# Changing an antibody Fv against a cold-shock protein

The target is a cold-shock protein from Pseudomonadota: MTGTGTTKWYNMHKGIGFITHDGSKEDVIVRLATLHAAGLAQLAEGQRLEFEARMGSQGLEAIMVRPI

The starting Fv, numbered sequentially along each chain: VH: QVQLVQSGAEVKKPGASVKVSCKGSGYGFKGIFAHWVRQAPGQRLEWIGEIISKIGYTKYNQKFKGRVTLTVDISASTAYMELSSLRSEDTAVYYCARDKSPKSFYLYIWGQGTLVTVSS VL: DVVMTQSPLSLPVTPGEPASISCRSSQSLVDPNGDIPLNWYLQKPGQSPQLLIYGASNRASGVPDRFSGSGSGTDFTLKISRVEAEDVGVYYCMQSMEYPLTFGQGTKVEIK

All structures and binding effects here are computed predictions, and none has been measured experimentally.

## VH F33N, T58S and S104D

Problem: In the starting design, our first reference, VH F33 rests against target W9 and K14, VH T58 hydrogen-bonds to target Q58, and VH S104 makes a backbone hydrogen bond with target N11. Would you keep the VH F33N, T58S and S104D mutant or drop it?

Solution: Drop it; predicted binding suffers. No reliable pose emerges. Losing the aromatic ring beside target W9 may matter, but the three changes cannot be separated.

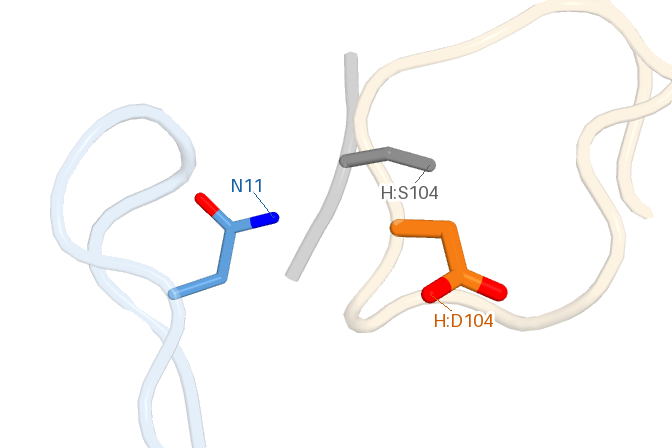
VH S104D near target N11, with the old side chain gray, the new one orange and the target blue. Each close-up shows one of several predicted models, with close polar atoms joined by dashes; a bond that most other predictions lack is treated as absent in the text.

## VH Y57D, T58S and D99R

Problem: VH Y57 touches target I16 and Q58, VH T58 hydrogen-bonds to that glutamine, and VH D99 forms a salt bridge with target K14. Is combining VH Y57D, T58S and D99R likely to harm binding?

Solution: Yes, it is predicted to be very harmful. The new contacts are uncertain. Arginine could repel the lysine that aspartate attracts, though the other changes may contribute.

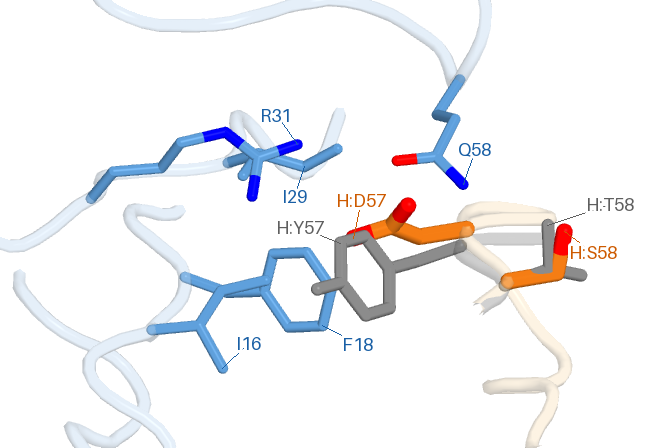
VH Y57D and T58S laid onto the reference pose, with target I16, F18, I29, R31 and Q58.

## VH S104T with VL P32G and D35N

Problem: VH S104 bonds to target N11, VL P32 grazes target M12, and VL D35 both touches and hydrogen-bonds to target H13. Any binding benefit from VH S104T with VL P32G and D35N?

Solution: None. The mutant is a predicted liability. Without a dependable pose, contacts cannot explain the loss.

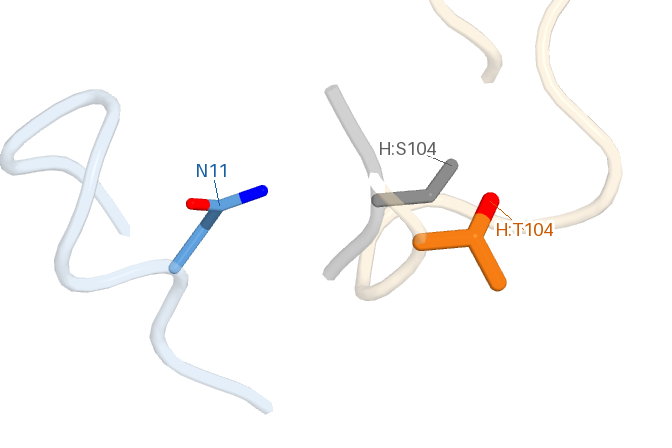
VH S104T beside target N11.

## VH T58S, K103S and S104N

Problem: VH T58 and S104 bond to target Q58 and N11 respectively, while VH K103 lies against target W9. Would you keep or drop a mutant with VH T58S, K103S and S104N?

Solution: Drop it; modelled binding weakens. Its placement is unresolved. Serine may be too short to cover the tryptophan as lysine does, but that change is not tested alone.

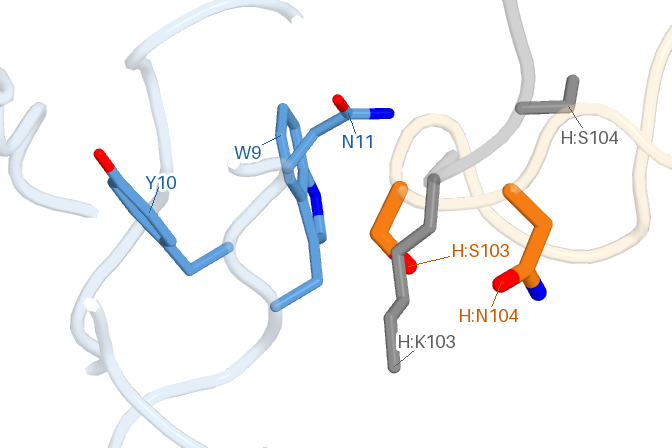
VH K103S and S104N with target W9, Y10 and N11.

## VH S104N

Problem: VH S104, in CDR-H3, meets target N11 through a backbone hydrogen bond. Is VH S104N alone likely to be harmful?

Solution: Yes, harm to binding is predicted, again with no trustworthy pose. Aspartate, threonine and asparagine here all appear in poorer mutants, suggesting little room beyond serine, although only asparagine is isolated.

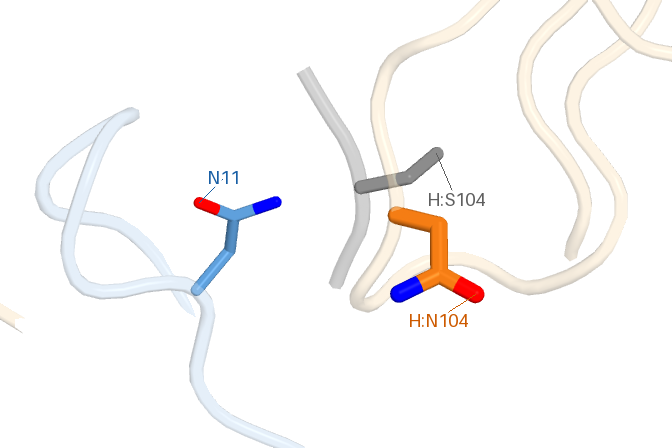
VH S104N beside target N11.

## VH F105N with VL P37L and Y99F

Problem: VH F105 leans on target H13, VL P37 has no lasting target contact, and VL Y99 only brushes target K14. Any binding benefit from VH F105N with VL P37L and Y99F?

Solution: Yes, a large predicted benefit, and this mutant becomes the reference. VH N105 still touches target H13 and adds a hydrogen bond to target N11. VL L37 now reaches target H13, and VL F99 settles against target K14.

Elsewhere, VH K103 gains a salt bridge to target E45, while CDR-H2 gives up some contact with target F18 and Q58. A closer fit around the target's H13 and K14 loop probably outweighs those losses, but no single change can take the credit.

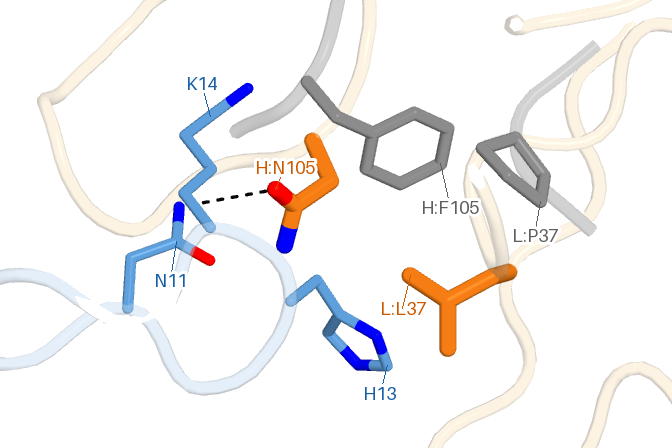
VH F105N and VL P37L with target N11, H13 and K14.

## VH K54L

Problem: VH K54, in CDR-H2, forms a salt bridge with target D27 but sits near the like charge of target K8. Would you keep VH K54L or drop it?

Solution: Drop it; binding is expected to suffer. Leucine finds no stable partner in this pose. Removing the repulsion apparently fails to repay a lost salt bridge when no other contact remains.

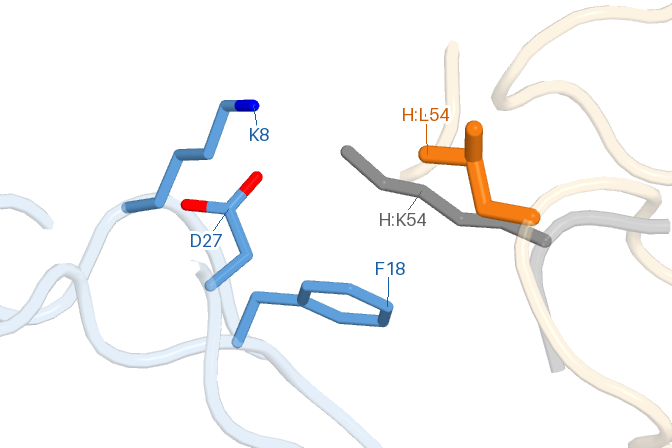
VH K54L with target K8, F18 and D27.

## VH P102I and K103W

Problem: VH P102 and K103 both press against target W9. The proline also makes a backbone hydrogen bond with target N11, and the lysine pairs with target E45. Are VH P102I and K103W together likely to hurt binding?

Solution: Yes, the predicted harm is large. No clear pose results. Plausibly the loop loses proline's rigidity and a salt bridge while taking on bulk it cannot accommodate.

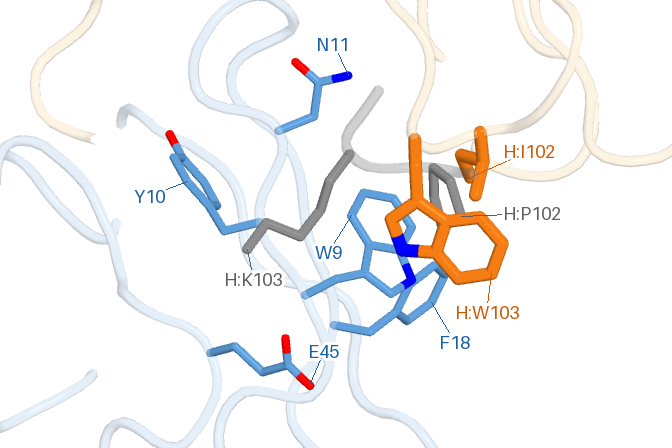
VH K103W and P102I with target W9, Y10, N11, F18 and E45.

## VH K54V and N105H

Problem: VH K54 pairs with target D27 near target K8, while VH N105 bonds to target N11 and touches target H13. Any benefit from VH K54V with N105H?

Solution: None. The pair is a major liability for predicted binding and cannot be placed with confidence. Valine cannot form the salt bridge, and histidine may not reproduce asparagine's bonding geometry; either could contribute.

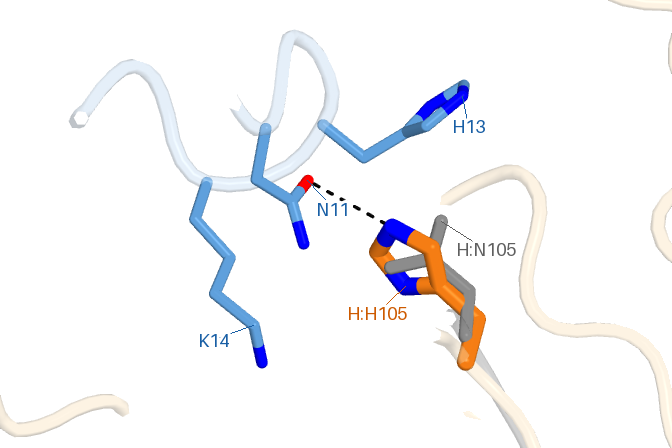
VH N105H with target N11, H13 and K14.

## VH Y57E

Problem: In the reference, the ring of VH Y57 lies on I16, in a target strand. Would you keep VH Y57E or drop it?

Solution: Either way; predicted binding hardly shifts, and the reference retains tyrosine. Glutamate forms a salt bridge with target R31, and other contacts rearrange, including a new hydrogen bond from VH K59 to the backbone of target K14. The polar gains seem to balance the lost packing.

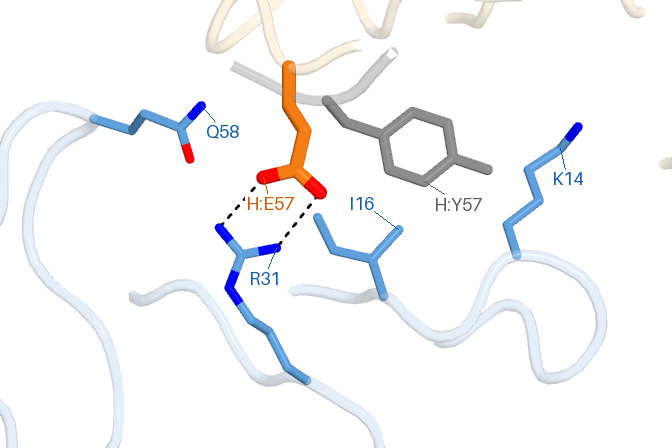
VH Y57E with target K14, I16, R31 and Q58.

## VH F33W, P102G and N105I

Problem: VH F33 contacts target W9 and K14, VH P102 contacts target W9 and N11, and VH N105 contacts target N11 and H13. Is the VH F33W, P102G and N105I mutant likely to harm binding?

Solution: Yes, severe harm is predicted. The bound arrangement is uncertain. Tryptophan may crowd the site, glycine may loosen the loop, and isoleucine has no side-chain hydrogen bond to offer, but their shares are unknown.

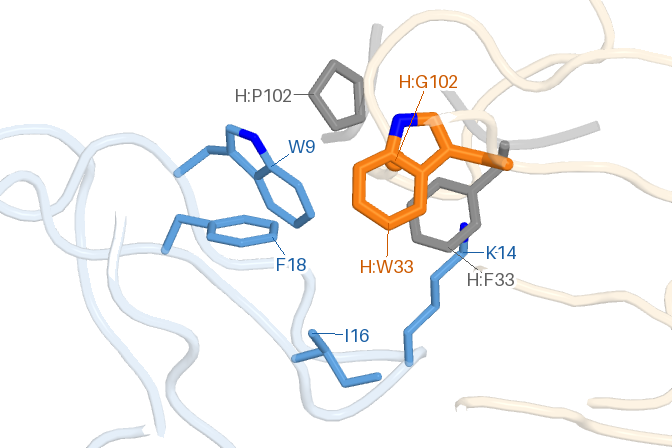
VH F33W and P102G with target W9, K14, I16 and F18.

## VH I55A with VL F99K

Problem: VH I55 covers the hydrophobic target strand residues I16, F18 and I29, and VL F99 rests on target K14. Any binding benefit from VH I55A with VL F99K?

Solution: Yes, a predicted benefit, so both changes enter the reference. VH A55 still touches target I29 and gains a backbone hydrogen bond with target R31. VL K99 bonds to the backbone of target H13, despite the nearby positive charge of target K14. VH F33 also reaches target I16, and VH Y57 reaches target K14.

The smaller alanine may let CDR-H2 reseat while lysine adds a polar anchor, though neither effect is isolated.

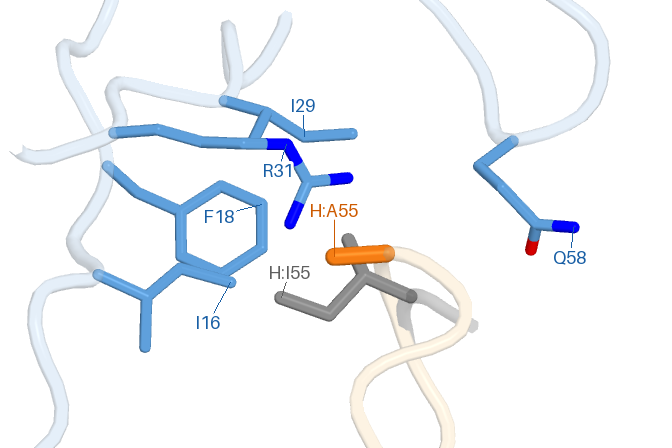
VH I55A with target I16, F18, I29, R31 and Q58.

## VH F33Y and D99N

Problem: VH F33 now sits against target W9, K14 and I16, and VH D99 forms a salt bridge with that lysine. Would you keep or drop VH F33Y with D99N?

Solution: Drop it; computed binding falls sharply. VH Y33 makes no persistent contact, VH N99 holds target K14 by a hydrogen bond only, and CDR-H2 contacts shift. Both changes look conservative, yet the added hydroxyl may not fit, and the neutral amide gives up charge attraction.

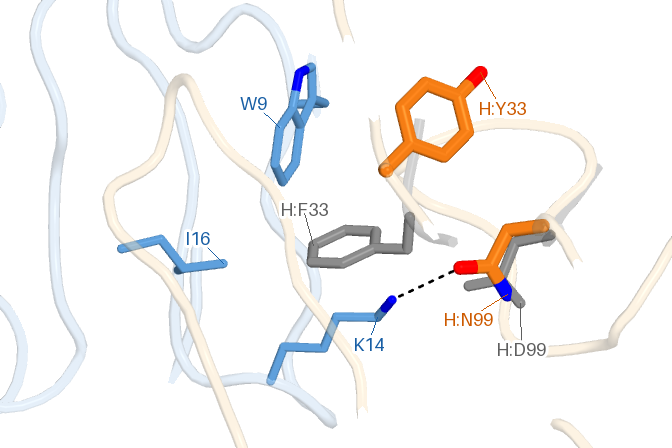
VH F33Y and D99N with target W9, K14 and I16.

## VH K54L on the current reference

Problem: VH K54 now touches target F18 as well as pairing with target D27. Is VH K54L likely to be harmful in this setting?

Solution: No, it is predicted to be about neutral, and the reference keeps lysine. Leucine loses the salt bridge but stays against target F18. That hydrophobic contact, missing in the earlier VH K54L mutant, may explain why the same change is now tolerated.

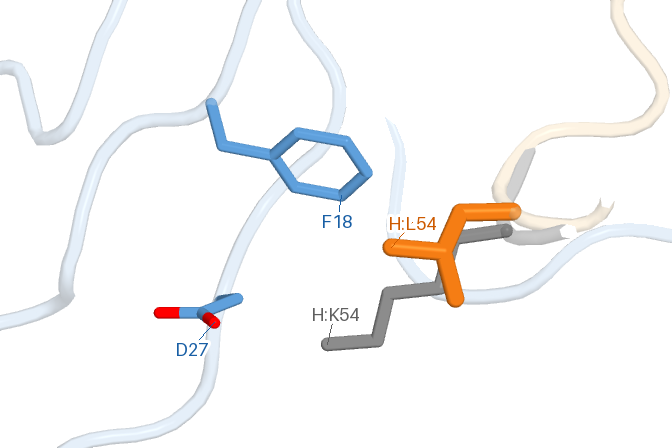
VH K54L with target F18 and D27.

## VH E50G

Problem: VH E50 lies against target K14 and forms a salt bridge with it. Any binding benefit from VH E50G?

Solution: None. It is a serious predicted liability. Glycine loses hold of the target, and although some contacts form elsewhere, VH F33 leaves target W9 and VH A55 loses its bond to target R31. The glutamate probably both offsets the lysine's charge and helps position the surrounding interface.

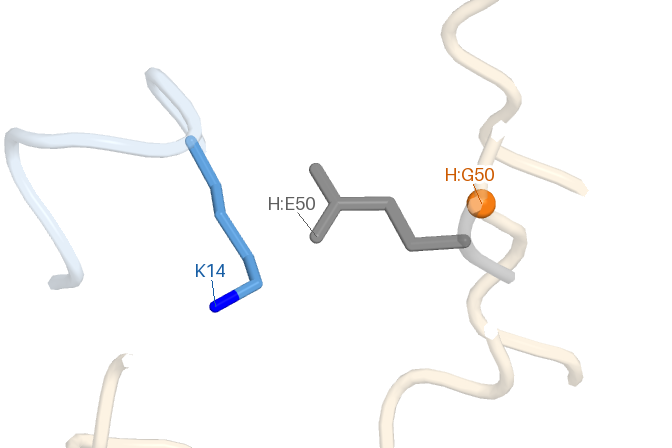
VH E50G beside target K14.

## VH I52L

Problem: VH I52, in CDR-H2, rests against target W9. Would you keep VH I52L or drop it?

Solution: Keep it; predicted binding improves, making this mutant the reference. Leucine touches the same tryptophan, and the only addition is that VH K54 approaches the like charge of target K8. These contacts do not explain the gain, though leucine's different branching may suit the ring better.

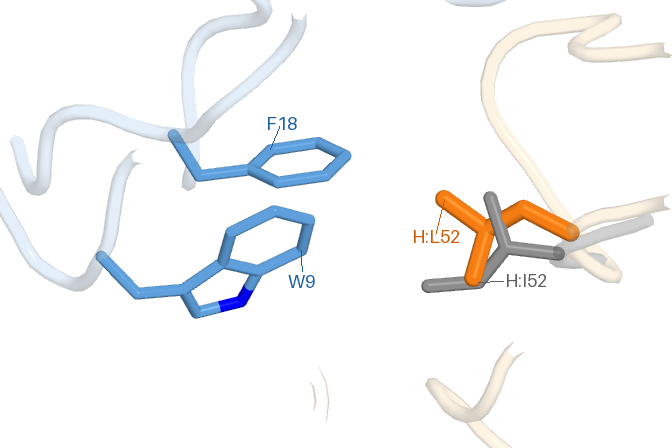
VH I52L with target W9 and F18.

## VH I52L, I55A and F105N with VL P37L and Y99K

The best design overall carries these five changes, with VL position 99 reaching lysine by way of phenylalanine. Its predicted binding is far better than that of the start, and its interface is modelled with confidence.

Its sequence: VH: QVQLVQSGAEVKKPGASVKVSCKGSGYGFKGIFAHWVRQAPGQRLEWIGEILSKAGYTKYNQKFKGRVTLTVDISASTAYMELSSLRSEDTAVYYCARDKSPKSNYLYIWGQGTLVTVSS VL: DVVMTQSPLSLPVTPGEPASISCRSSQSLVDPNGDILLNWYLQKPGQSPQLLIYGASNRASGVPDRFSGSGSGTDFTLKISRVEAEDVGVYYCMQSMEKPLTFGQGTKVEIK

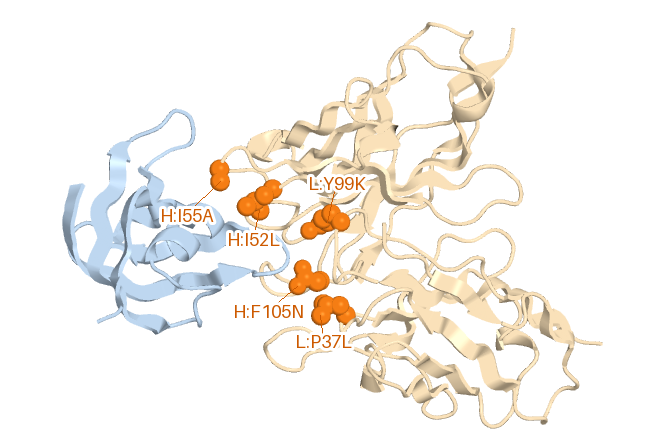
The whole final complex, with the target pale blue, the binder pale orange and side chains that differ from the start as orange spheres.

## What does this target want from a binder?

The predictions favor acidic side chains at VH 50 and 99 around target K14, and close packing on target W9 from VH F33, L52, P102 and K103, the last also pairing with target E45. Around target N11 and H13, they favor a small serine at VH 104 and a combination of hydrogen-bonding VH N105 and VL K99 with hydrophobic VL L37. Those three, like the small VH A55, are supported only as parts of combined changes.

There is some freedom at VH 57, where glutamate can stand in for tyrosine, and at VH 54, where leucine appears acceptable when it reaches target F18. The predictions argue against removing VH E50 or putting asparagine at VH 104. With less certainty about individual causes, they also disfavor removing or reversing the charge of VH D99 and replacing VH F33, P102 or K103.